Q: A tyrosine on a strand, surrounded by helices, marks this site on a methyltransferase domain protein from Bacteriovorax sp. DB6_IX. How does a nanobody meet it?

Target sequence: MDQRFDIFVDSHLLHCLGSLKSVQEYLLKLKSVARPGARIIIETMVISKGLLKSDSMCRDDGYIIKDLLGVGRRIIFDGRFIENLVLKLGFRIDYLNFPVGAKFVLDGKRVESLESDPDVIQLILRIP

Starting nanobody, numbered sequentially: EVQLVESGGGLVQPGGSLRLSCAASGSDLIFLVEAWYRQAPGKGRELVAGIRYNGRTNYADSVKGRFTISRDNAKNTLYLQMNSLRPEDTAVYYCAFGFSGSFKPGDFDYWGQGTLVTVSS

In silico complex, binder last:
């Protein structure tokens, strides 16, 4: 796709990319096809306190990978890691929020969230 | 494509110092781990020193206190300062960069070609 764009909406795509390499390549690709001043609207999974408590692998890597039965592979970031990552990749952050009580339910067969389900981060990035 | 190029190897007398450099080019990607490995003749490849995205460092016991790993983010360059060199430090030294957070050799995404360090009188 060679067209330039002013606004991108990432409706839960980021956490489906399955690796830190793919996430970075995706974001840099969006930068390459965007006009200066373009915005990227992102909502994605972040490590919750409940997830951190229940999964010792959350402690050291800035993200985890979950391979979820019936749902697929997810990358779930530490909130500070993803914030620092987008800044280091050269984006500005126009908006950042962790909506209180909002969760991604990781099991496609349940409606109610658990404390161990990921939290949500909302970002609006600007391409300088 | 990311390319890693080591430099700074050579012949040095015991007790001497060398500084190895590993320049990364070809991408703005951010790596979670960066490391130096070495392989002596007839031996397996071993971790010498590693540095994580958050700045935490790890060292092999045989080099603690003598070697220092560091990173210059502006130049996208990894360094290994090697002091008080010993004959047993003789090896080919490799840099490696990875996304996974693991220091297992098979989990690194990119490797340099290697630079030879010889410590001999």

A: All structures and effects here are computer predictions, and real binding may differ. That tyrosine is the target's Y63, which hydrogen-bonds to the backbone of the nanobody's F99. The nanobody's CDR1 lies against the target's L20, F81 and L85, while CDR2 arginines pair with its D60 and D61.

Q: The first step mutates the nanobody's CDR1: I to L at position 30 and L to F at position 32. What happens?

A: Predicted binding is reduced, and no reliable pose emerges. I30 originally rests on the target's L85 and K88, and L32 sits among its L20, D61, Y63 and F81. Phenylalanine may crowd that pocket, but either mutation could be responsible.

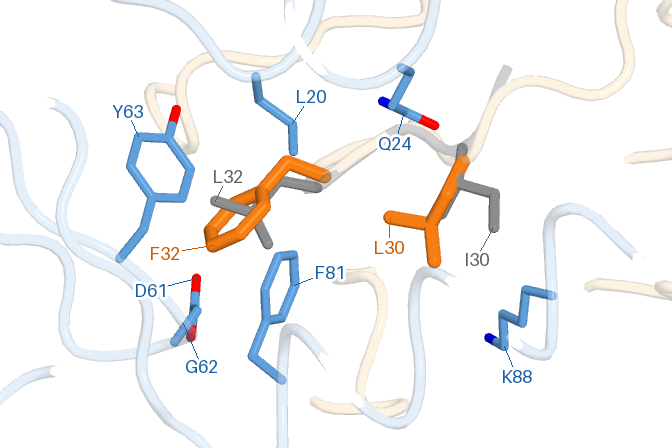
Positions 30 and 32 (old side chains gray, new orange) with target residues in blue, including L20, Q24, Y63 and F81. These views use one predicted model apiece and draw its polar contacts as dashes; a bond that most other predictions lack is treated as absent in the text.

Q: What about L to Y at position 32, with Y to D at position 110 in CDR3?

A: The pair is predicted to weaken binding, leaving the placement uncertain. Tyrosine may be too bulky for the pocket, though Y110 also gives up a glancing contact with the target's K21.

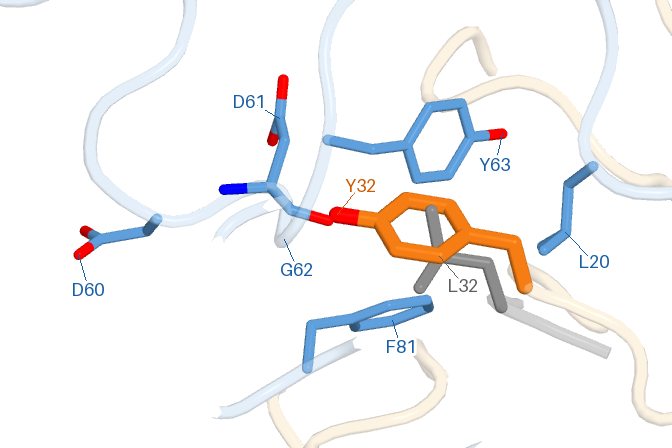
L to Y at position 32, near the target's L20, Y63 and F81.

Q: And L to N at position 32, with G to Q at position 101 in CDR3?

A: This is a predicted loss, without a dependable pose. Asparagine brings a polar amide to mostly hydrophobic neighbours, and glutamine adds bulk where glycine grazes the target's D61. Their effects cannot be separated.

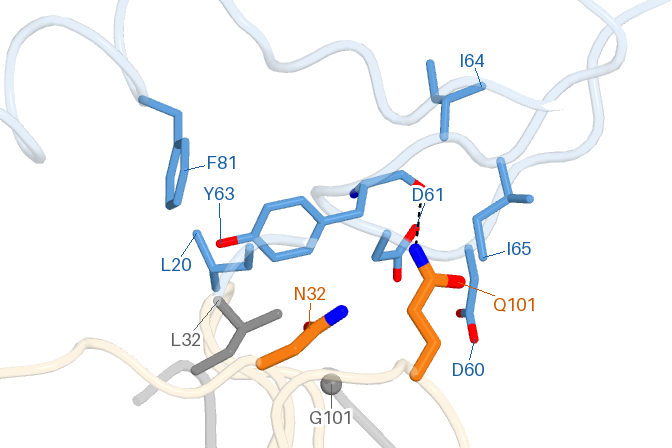
L to N at position 32 and G to Q at position 101, near the target's D61 and Y63.

Q: What does I to L's reverse, L to I, do at position 32?

A: It is expected to enhance affinity, and becomes the current lead. Isoleucine keeps leucine's partners, while the nanobody's I30 now also packs against the target's Q24. Branching nearer the backbone may seat CDR1 more snugly.

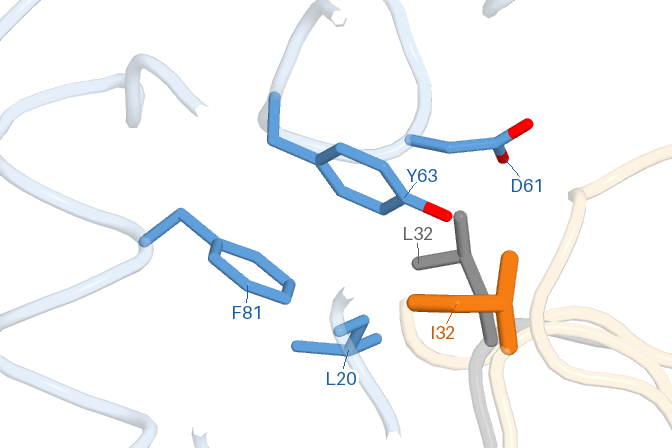
L to I at position 32, among the target's L20, D61, Y63 and F81.

Q: Next, R to S at position 56 in CDR2 and Y to I at position 110?

A: A large predicted loss follows, with no trustworthy pose. In the current lead, R56 forms a salt bridge with the target's D60, and Y110 hydrogen-bonds to its K21. Neither replacement can reproduce its predecessor's bond.

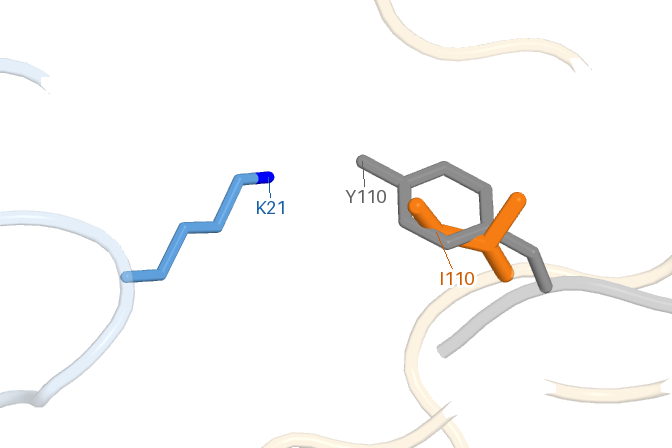
Y to I at position 110, beside the target's K21.

Q: How about I to S at position 30, with Y to T at position 53 in CDR2?

A: Predicted binding is sharply reduced, and the pose becomes uncertain. I30 covers the target's Q24 and L85, and Y53 its F81 and K88. Small polar replacements probably leave that helical surface exposed.

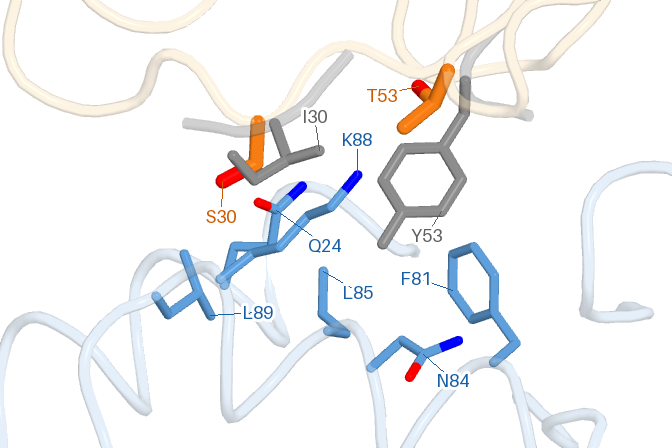
I to S at position 30 and Y to T at position 53, laid onto the earlier pose near the target's Q24, F81 and L85.

Q: And L to I at position 29 in CDR1, with R to Y at position 52 in CDR2?

A: Together they are expected to reduce affinity greatly, and no convincing pose remains. L29 leans on the target's Q24, and R52 bridges to its D61. Losing the charge seems the likelier cause, though this step cannot isolate it.

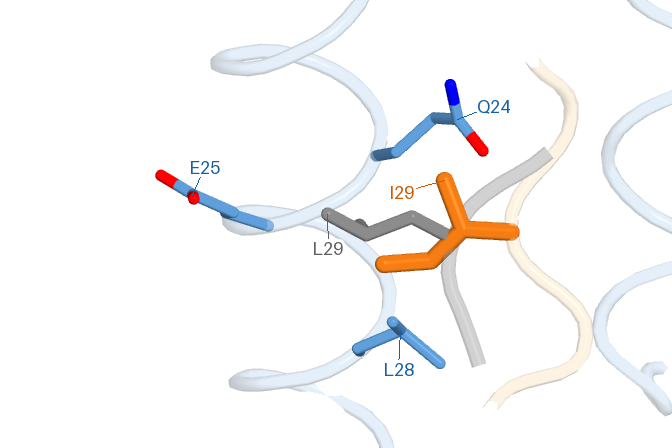
L to I at position 29, near the target's Q24, E25 and L28.

Q: What comes of R to E at position 56 and S to D at position 100 in CDR3?

A: They are predicted to weaken binding. The bridge to the target's D60 disappears, and E56 finds no lasting partner. D100 only brushes Y63, whereas serine also skims M57 and D61. Acids near the target's aspartates may be repelled.

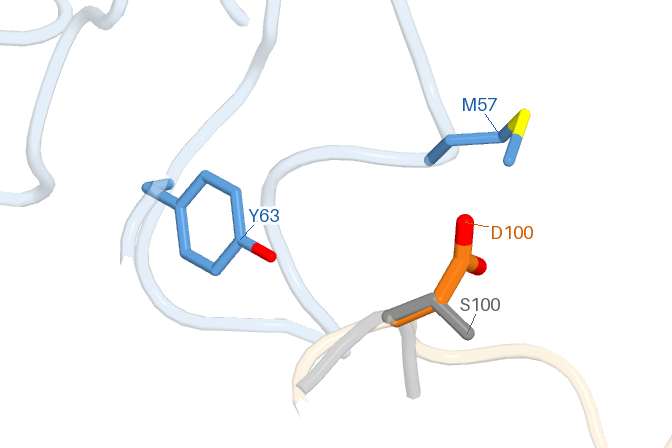
S to D at position 100, near the target's M57 and Y63.

Q: What about I to S at position 32 alone?

A: The predicted loss is large, with no reliable placement. Serine is probably too small and polar to fill the space between the target's L20, Y63 and F81.

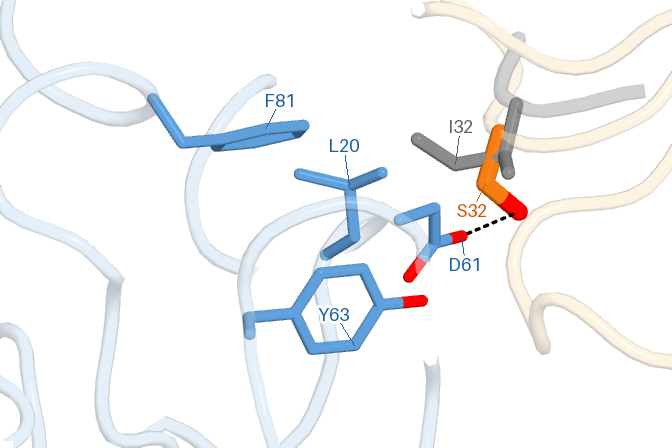
I to S at position 32, among the target's L20, D61, Y63 and F81.

Q: And Y to R at position 110?

A: Predicted binding is greatly reduced, and the pose is unresolved. Tyrosine's hydrogen-bond partner is the target's K21, so arginine plausibly sets one positive charge against another.

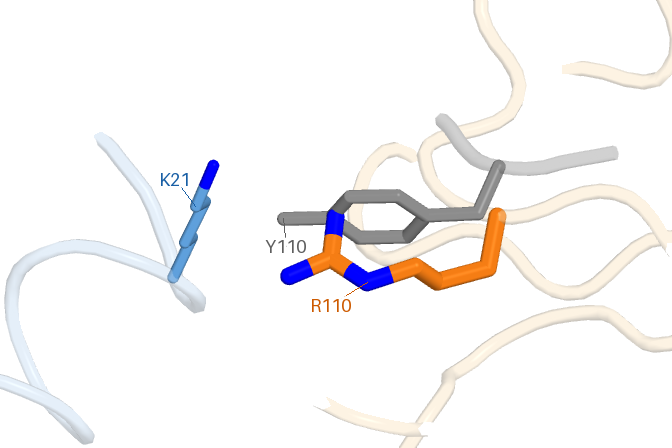
Y to R at position 110, beside the target's K21.

Q: Next, I to L at position 32, with F to M at position 108 in CDR3?

A: This is expected to reduce affinity. Leucine touches the same target residues as isoleucine, and neither side chain at 108 holds a stable contact. The contacts don't explain it, but it agrees with the earlier preference for isoleucine.

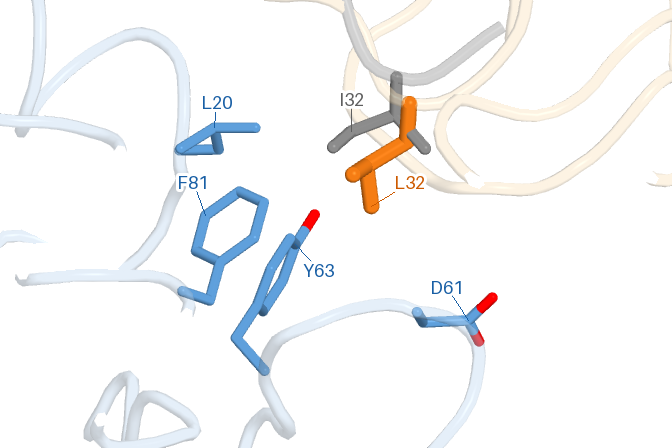
I to L at position 32, among the target's L20, D61, Y63 and F81.

Q: What about D to S at position 28 in CDR1 and I to R at position 30?

A: The result is a large predicted loss, without a credible pose. D28 only skims the target's L28 and L89. Arginine may be the greater problem, replacing hydrophobic contact with L85 by a positive charge near K88, but that is untested alone.

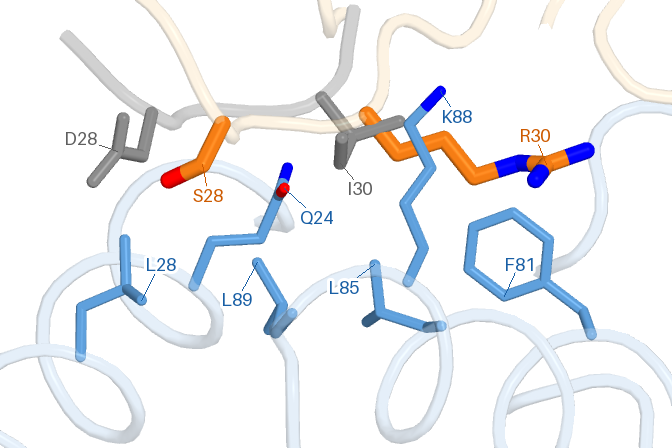
D to S at position 28 and I to R at position 30, near the target's L28, L85 and K88.

Q: And N to S at position 54 in CDR2, with F to Y at position 103 in CDR3?

A: Predicted binding is improved, and both mutations join the current lead. S54 settles against the target's D60, which asparagine only grazes; position 103 has no steady contact either way. The nanobody's I30 gains F81 and its D109 bridges to K21, while I30's packing on Q24, Y53's on K88 and Y110's hydrogen bond are lost. Neither mutation can take sole credit.

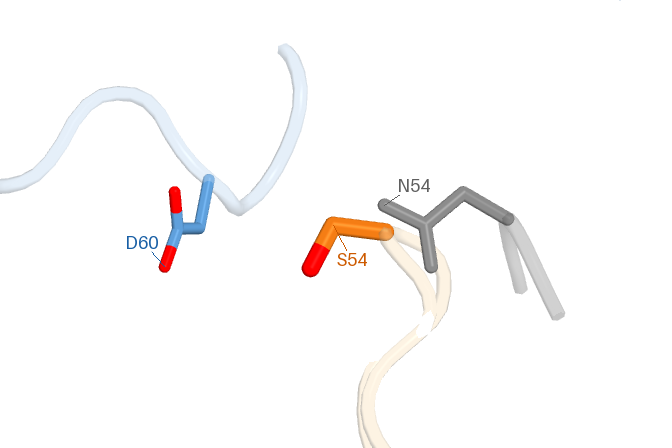
N to S at position 54, beside the target's D60.

Q: What does R to G at position 52 do?

A: It is predicted to weaken binding severely. The salt bridge with the target's D61 dwindles to a faint touch, suggesting that the charge pair matters.

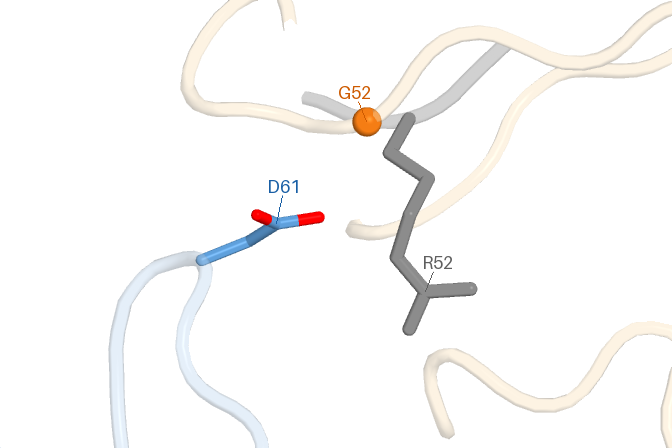
R to G at position 52, beside the target's D61.

Q: And I to P at position 32?

A: Predicted binding is much reduced. Proline keeps the target's L20, D61 and Y63 but misses F81, and may distort the backbone. New contacts from the nanobody's R52 and S54 to D60 do not compensate.

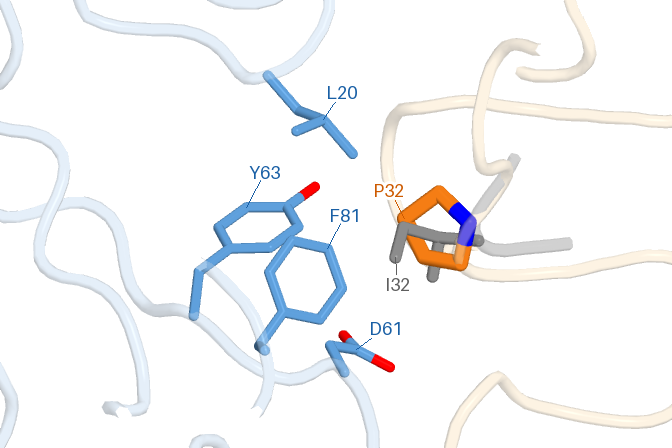
I to P at position 32, among the target's L20, D61, Y63 and F81.

Q: What about R to A at position 52?

A: This is a predicted loss, though milder than with glycine. Alanine cannot reach the target's D61, and the S54 contact with D60 and the D109 bridge to K21 also go. Glycine's extra flexibility may explain the difference.

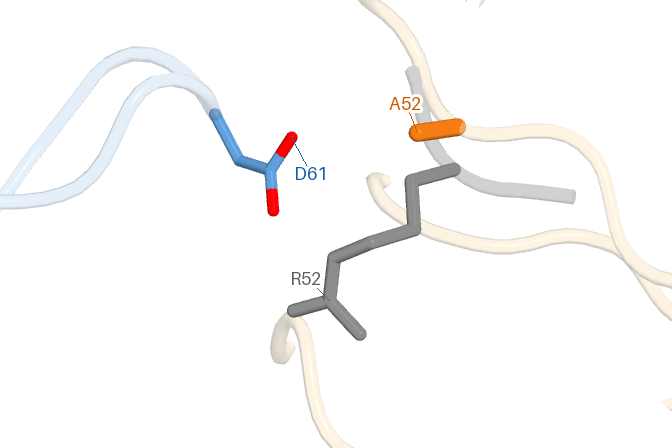
R to A at position 52, beside the target's D61.

Q: And S to T at position 100?

A: That is a predicted gain, and it is carried forward. Serine brushes the target's D61 and Y63, and threonine only Y63, so the contacts offer no explanation.

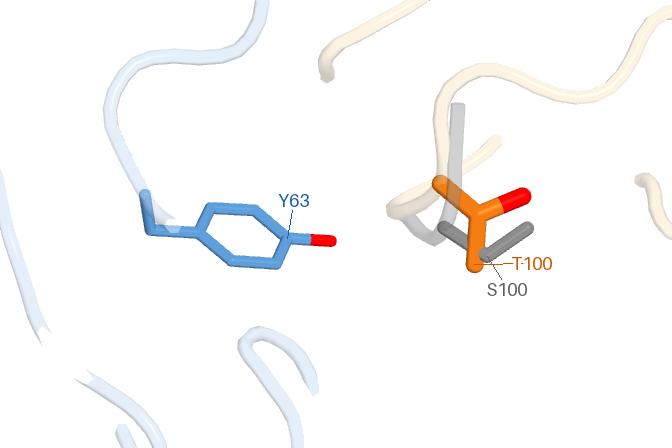
S to T at position 100, beside the target's Y63.

Q: Which design is best overall?

A: The one carrying I32, S54, T100 and Y103. Its predicted binding is greatly improved over the start, with moderate confidence in the interface.

Final sequence: EVQLVESGGGLVQPGGSLRLSCAASGSDLIFIVEAWYRQAPGKGRELVAGIRYSGRTNYADSVKGRFTISRDNAKNTLYLQMNSLRPEDTAVYYCAFGFTGSYKPGDFDYWGQGTLVTVSS

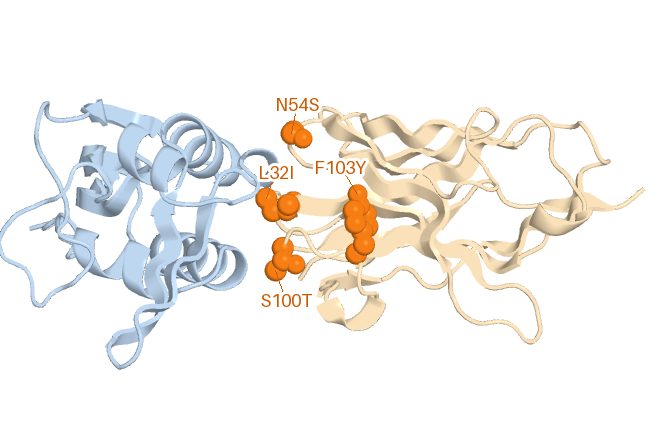
The final complex, with the target pale blue, the nanobody pale orange and its mutated side chains as orange spheres.

Q: What does this target want from a binder?

A: The predictions favor isoleucine at position 32, filling the pocket of the target's L20, Y63 and F81, and arginine at 52, pairing with D61. They also support R56 opposite D60, and hydrophobic I30 and aromatic Y53 over F81 and its neighbours, though these change only in paired mutations. F99, never mutated, anchors CDR3 at L20, K21 and Y63, with D109 bridging to K21. Small S54 and T100 suit the edges.

They disfavor serine or proline at 32, removing the charge at 52, and arginine at 110 facing K21. Less certainly, they argue against aromatics at 32, polar residues at 30 and acids near the target's aspartates.